# Mutational analysis of a minibinder against a GatB/YqeY domain protein

The site on this GatB/YqeY domain-containing protein from Actinomycetes mixes hydrophobic methionines with positively charged lysines and an arginine. A binder has to cover the nonpolar surface while leaving the charged groups either paired or in contact with water.

Target sequence: MIAREIKKRHESADVYAKAGRDELADSERAEISVLERYQPKQLSDEELNALVDRVIKQHEVDGGEVSMKAMGQIMKAATAEAKGTADGKRLSTAVRARLQG

Starting minibinder, 92 residues: SNPVFVAAYDLLDKTVKAIFKKSGSTPAMEEAVDDLVHDFWVIQRRFGEAVEALPDPGDEKKIRKLLKEAVPLMRKAFLAWLDRMEELIKQQ

Here is the predicted structure of the unmutated complex.
Amino acid sequence: MIAREIKKRHESADVYAKAGRDELADSERAEISVLERYQPKQLSDEELNALVDRVIKQHEVDGGEVSMKAMGQIMKAATAEAKGTADGKRLSTAVRARLQG
Amino acid sequence: SNPVFVAAYDLLDKTVKAIFKKSGSTPAMEEAVDDLVHDFWVIQRRFGEAVEALPDPGDEKKIRKLLKEAVPLMRKAFLAWLDRMEELIKQQ
């Protein structure tokens, strides 16, 4: 939600700046600054990999198969654990690397 | 989770492994796989959210209707991915 809104406002600011509407471009940029303050801090690659490894280990401990068949279950747990600190593509890429890998 | 998605990820895994064994892999091919895996997850997540939004999340008739909507989206993603992989293999 916030990340998509930030992208949308960047695009609007660029359009306004190109049209010579600097006051409107500055208004969009001000909204971006507010949105960035409320976006959760994003995980580093090391932190992301540790999160994914932890989730997969818990799945295995719970008796689950560690394979691509379990992708959906592992992704549900990883998404819940991440609490918005990594986007879905970044998470699914990390999970695939460990399950298919 | 619904066994259709379990089967879809399994099919994806086997297909990727067969292609990579025969053709090898490149970073672009790996990215294409990551994109398909993510597309399947988005479809699965939206399916799950739609089931939970039903007046009765155990209503099997309505769950089947939702599944009939999700499967064509997965097919479309998979076929688009196959086209993309064909092009990437040609570029080797």

All structures and binding effects described here are computed, not measured. Each design is compared with the baseline, the best sequence up to that point.

Design 1 combines D10A, E30K and Q44E. Binder Asp10, on helix 1, rests against target Lys69; on helix 2, Glu30 forms a salt bridge with target Arg96 and Gln44 grazes target Gly72. The set is flagged for a predicted affinity gain and becomes the baseline. Ala10 and Glu44 keep the earlier contacts, while Lys30 loses the bridge and binder Val33 loosens from Arg96. The gain presumably comes from position 10, 44 or both.

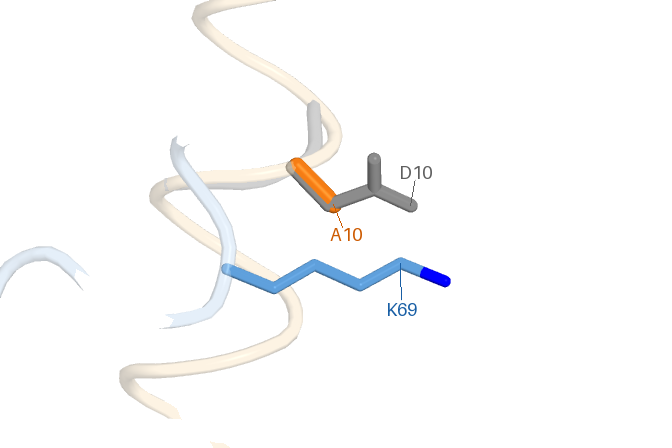
D10A beside target Lys69, with the old side chain gray, the new one orange and the target's residues blue. Each close-up shows one of several predicted models, with close polar atoms joined by dashes; the text follows the consensus of the predictions, so the two can differ.

Design 2 introduces Y9H on helix 1, where binder Tyr9 lies against target Met68 and Met71. Swapping in histidine is predicted to give a weaker binder, and the baseline stands. The complex cannot be modelled reliably; a smaller, more polar ring probably covers the methionines less well.

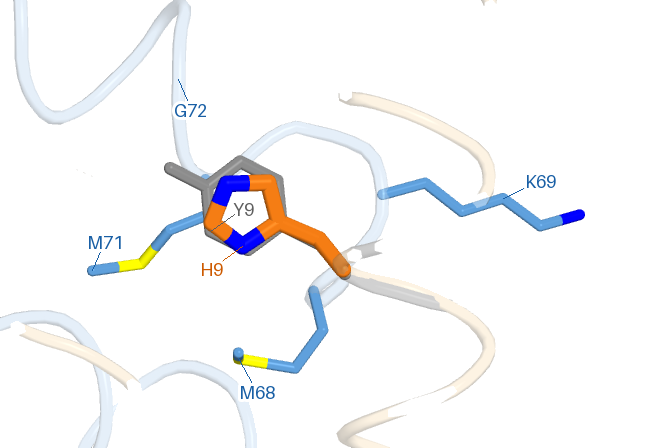
Y9H overlaid on the baseline pose, with target Met68, Lys69, Met71 and Gly72.

Design 3 combines D13I, D35Y and H38E. Binder Asp13 contacts target Met68 and hydrogen-bonds to Gln100, while binder Asp35 pairs with target Lys89. Binder His38 sits against target Gly88 and Lys89, hydrogen-bonding to the lysine backbone. In the calculation, the set appears to compromise binding severely, and it is discarded. No dependable binding geometry emerges. Several polar interactions are put at risk together, so no single mutation can be blamed.

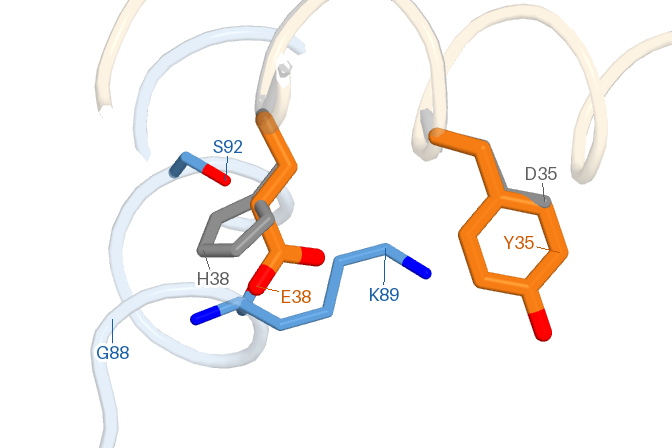
H38E and D35Y overlaid on the baseline pose, with target Gly88, Lys89 and Ser92.

Design 4 combines V33R, V37I and E44K on helix 2. Binder Val33 brushes target Arg96 and Gln100, Val37 nestles against target Met71 and Arg96, and Glu44 grazes target Gly72. The mutations leave the predicted hold much looser and are not kept. The binder's placement is uncertain. Added positive charge facing a basic surface, or crowding at position 37, could be responsible.

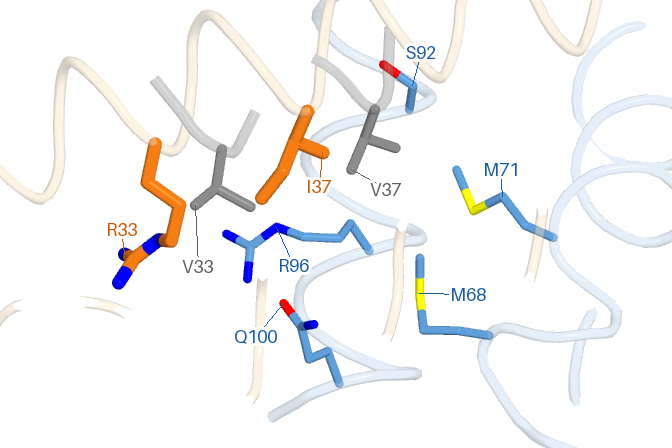
V37I and V33R overlaid on the baseline pose, with target Met68, Met71, Arg96 and Gln100.

Design 5 introduces L12N on helix 1, where binder Leu12 only skims target Gln100. It is flagged for a large predicted affinity loss and dropped. No reliable complex is obtained, and so marginal a contact does not explain the result. Leucine may instead support the binder's own helical packing.

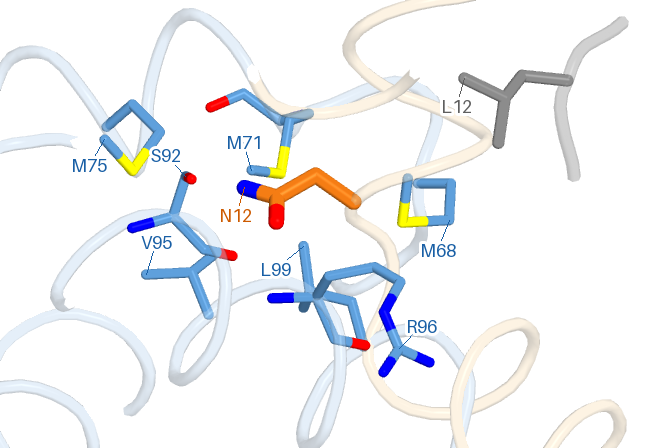
L12N overlaid on the baseline pose, with target residues including Met68, Met71, Met75 and Leu99.

Design 6 introduces E44R, at the binder glutamate bordering target Gly72. Swapping in arginine is expected to give a far weaker binder, so Glu44 stays. The new contacts cannot be assigned, but the charge reversal plausibly brings repulsion from nearby target Lys76.

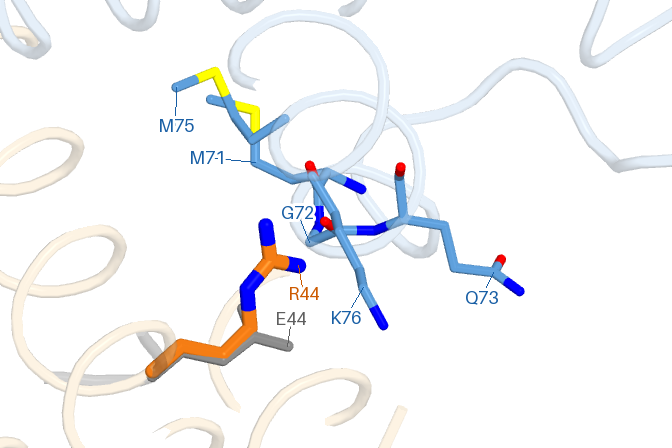
E44R overlaid on the baseline pose, with target Gly72, Gln73, Met75 and Lys76.

Design 7 introduces K30E, returning binder Lys30, which has no stable target partner, to the starting residue. In the model, this appears to boost binding, and it is carried forward. Glu30 again forms a salt bridge with target Arg96, and binder Val33 settles back against that arginine. The gain in design 1 therefore probably arises despite E30K.

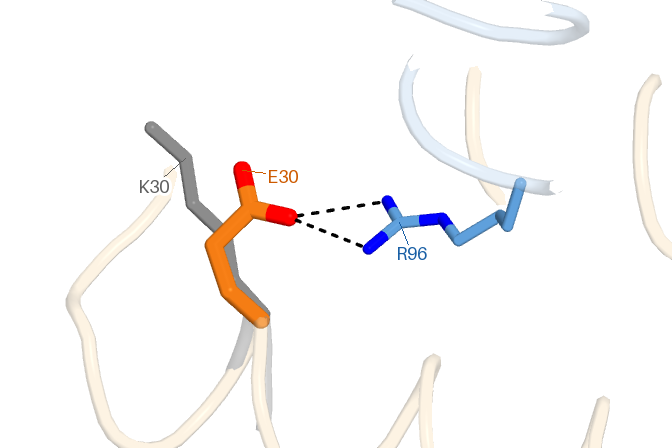
K30E with target Arg96.

Design 8 introduces D34N on helix 2, where binder Asp34 touches target Thr93 and forms a salt bridge with Arg96. The mutation leaves the predicted hold tighter and joins the baseline. Asn34 keeps the Thr93 contact and hydrogen-bonds to Arg96, while binder Glu31 gains a salt bridge to target Lys89. A neutral amide may ease repulsion within this acidic stretch of the binder while still engaging the arginine.

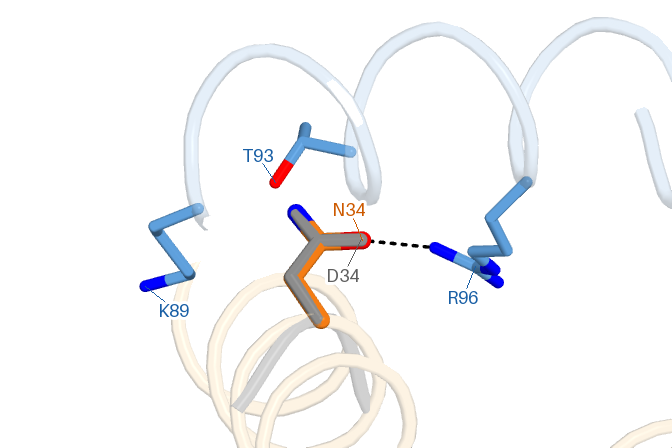
D34N with target Lys89, Thr93 and Arg96.

Design 9 introduces V6N on helix 1, where binder Val6 leans on target Lys69. It is flagged for a large computed affinity loss and rejected. Asn6 still reaches Lys69, but binder Ala10 no longer lies against it. The lysine's hydrocarbon stem seems to prefer nonpolar neighbors.

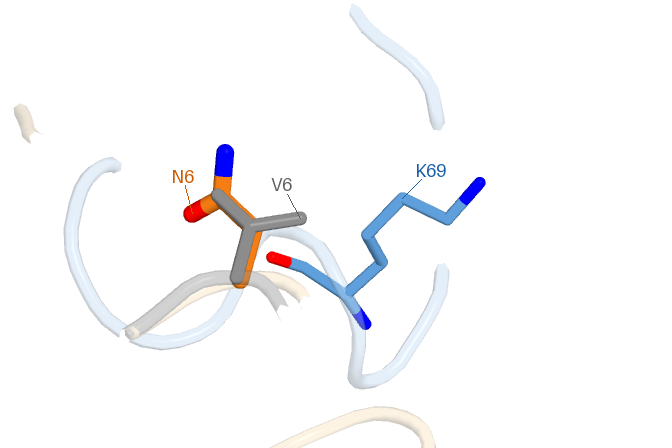
V6N with target Lys69.

Design 10 introduces D13N, at the binder aspartate that touches target Met68 and hydrogen-bonds to Gln100. Swapping in the amide is predicted to give a much weaker binder, and Asp13 remains. Asn13 touches both partners without the hydrogen bond, and binder Val16 loses its contact with Gln100. Contacts gained by binder Tyr9 with target Met68, and binder Lys17 with target Gly101, apparently cannot replace that anchor.

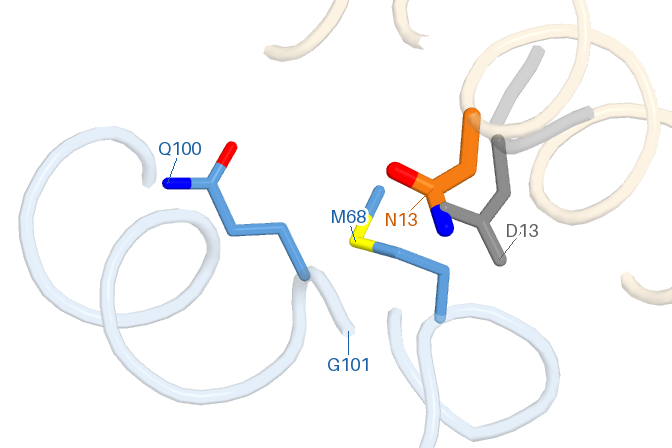
D13N with target Met68, Gln100 and Gly101.

Design 11 combines S1N, F20M and E44V. All three binder residues make only glancing contacts: Ser1, in the terminal loop, with target Gly72 and Gln73; Phe20, on helix 1, with target Arg96; and Glu44 with Gly72. The set is flagged for a large predicted affinity loss and is not retained. With no trustworthy complex, the cause is unresolved; losing the charge at 44 or altering internal packing at 20 could contribute.

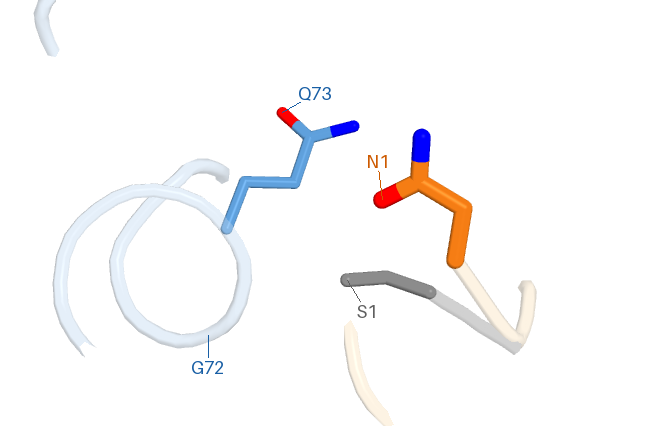
S1N overlaid on the baseline pose, with target Gly72 and Gln73.

Design 12 introduces Y9N, where binder Tyr9 now rests on target Met71. Swapping in asparagine is expected to weaken binding greatly, and the baseline is unchanged. Asn9 still touches Met71, and binder Val37 gains a contact with target Met68, so the contacts alone do not explain the loss. Together with Y9H, it suggests that the large aromatic surface of tyrosine matters.

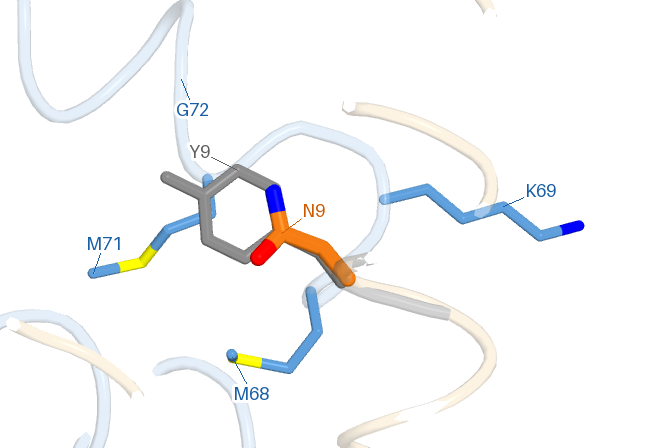
Y9N with target Met68, Lys69, Met71 and Gly72.

Design 13 introduces G48D on helix 2, where binder Gly48 makes no persistent target contact. By computation, it appears to boost binding, and it enters the baseline. Asp48 also lacks a stable partner, leaving no direct explanation. Replacing glycine may steady the helix, and the negative charge may attract the basic site from a distance.

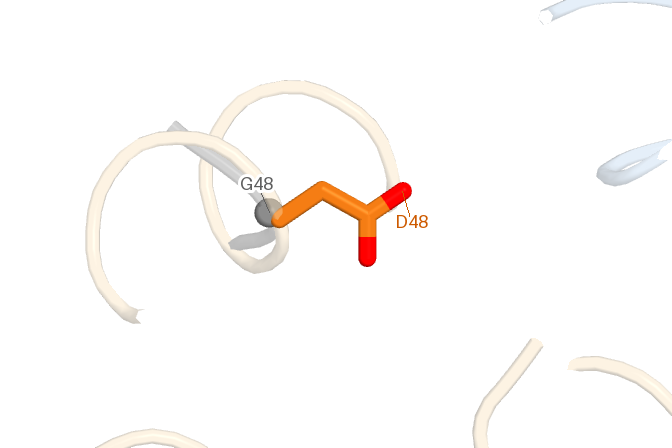
G48D, with no target residue close enough to be drawn.

Design 14 introduces K17E on helix 1, where binder Lys17 lightly touches target Gln100. The mutation leaves the modelled hold far looser and is discarded. Glu17 has no lasting target contact, and binder Val16 comes away from Gln100. A second acid one turn from binder Asp13 may disturb this end of the interface.

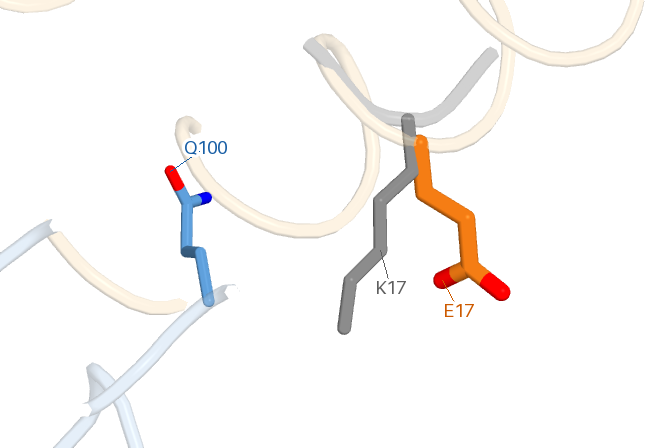
K17E with target Gln100.

Design 15 combines V37L, E44R and E52Q on helix 2. Binder Val37 fits against target Met71 and Arg96, while binder Glu44 and Glu52 just reach target Gly72 and Lys76, respectively. The set is flagged for a large predicted affinity loss and dropped. Its binding geometry is uncertain. E44R, unfavorable alone in design 6, could suffice, so the other mutations cannot be judged.

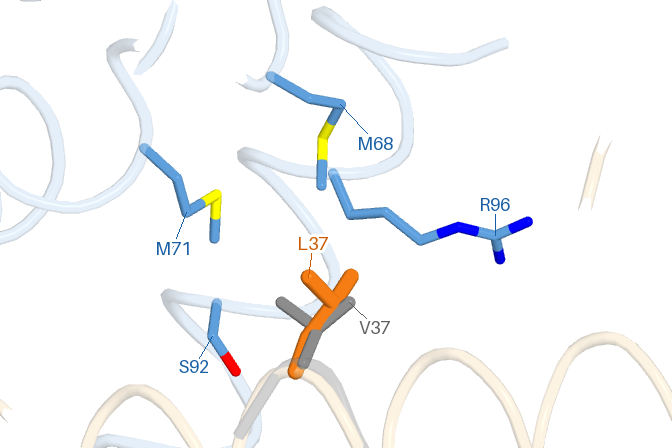
V37L overlaid on the baseline pose, with target Met68, Met71, Ser92 and Arg96.

Design 16 introduces R45A on helix 2, where binder Arg45 brushes target Thr79. Swapping in alanine is predicted to give a weaker binder, so Arg45 is kept. Ala45 makes no consistent target contact. The long side chain may supply some peripheral contact or stabilize its helix by pairing with binder Asp48.

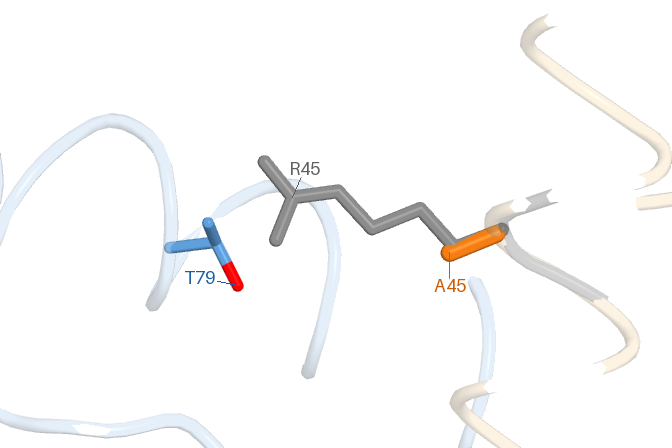
R45A with target Thr79.

Design 17 introduces A7K on helix 1, where binder Ala7 has no regular target partner. In the prediction, it appears roughly neutral, and the baseline is retained. Lys7 does not engage the target either. Binder Asp48 gains a salt bridge with target Lys76, without evident net benefit.

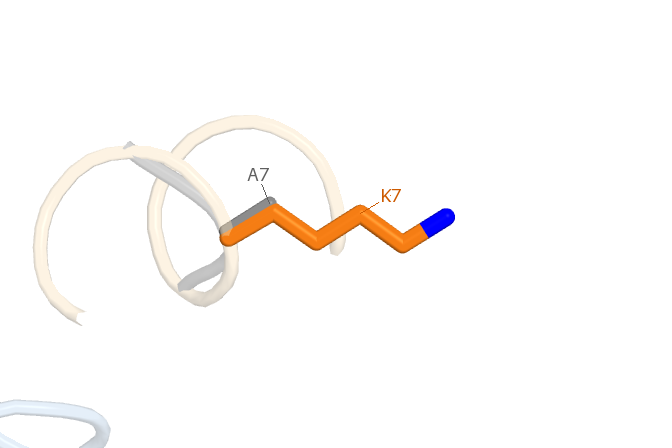
A7K, with no target residue close enough to be drawn.

The best sequence is design 13, which carries D10A, D34N, Q44E and G48D and is predicted to bind far better than the start, with a confidently modelled interface.

Final sequence: SNPVFVAAYALLDKTVKAIFKKSGSTPAMEEAVNDLVHDFWVIERRFDEAVEALPDPGDEKKIRKLLKEAVPLMRKAFLAWLDRMEELIKQQ

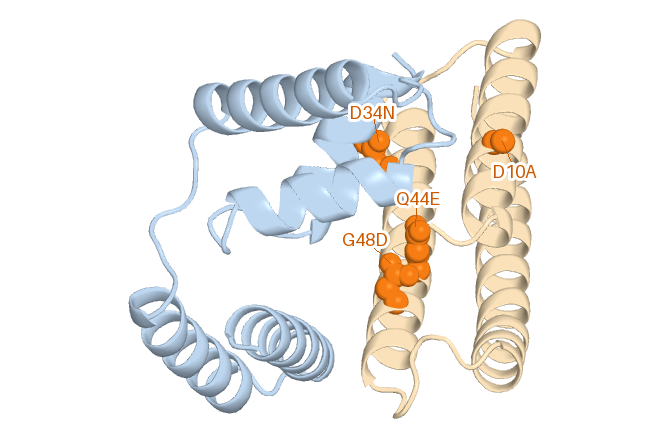
The final complex, with the target pale blue, the binder pale orange and side chains that differ from the start as orange spheres.

The predictions favor a nonpolar center built from two binder helices. Tyr9 and Val37 cover target Met71, Trp41 lies across target Gly72, Met75 and Lys76, and the small nonpolar Val6 and Ala10 meet target Lys69. Single mutations support the roles of Tyr9 and Val6; those of the others rest mainly on modelled contacts.

Around that center, the predictions favor acidic and hydrogen-bonding side chains. Binder Glu30 and Asn34, supported by Val33, engage target Arg96; binder Glu31, Asp35 and His38 engage target Lys89; and binder Asp13, with Val16, holds target Gln100. Acids also suit binder positions 44 and 48. Negative charge is not uniformly preferred, however, since position 34 fares better as an amide and position 17 as lysine. The computed results argue against positive charge at binder positions 30 and 44, smaller polar replacements for Tyr9, asparagine at 6, 12 or 13, and trimming Arg45 to alanine.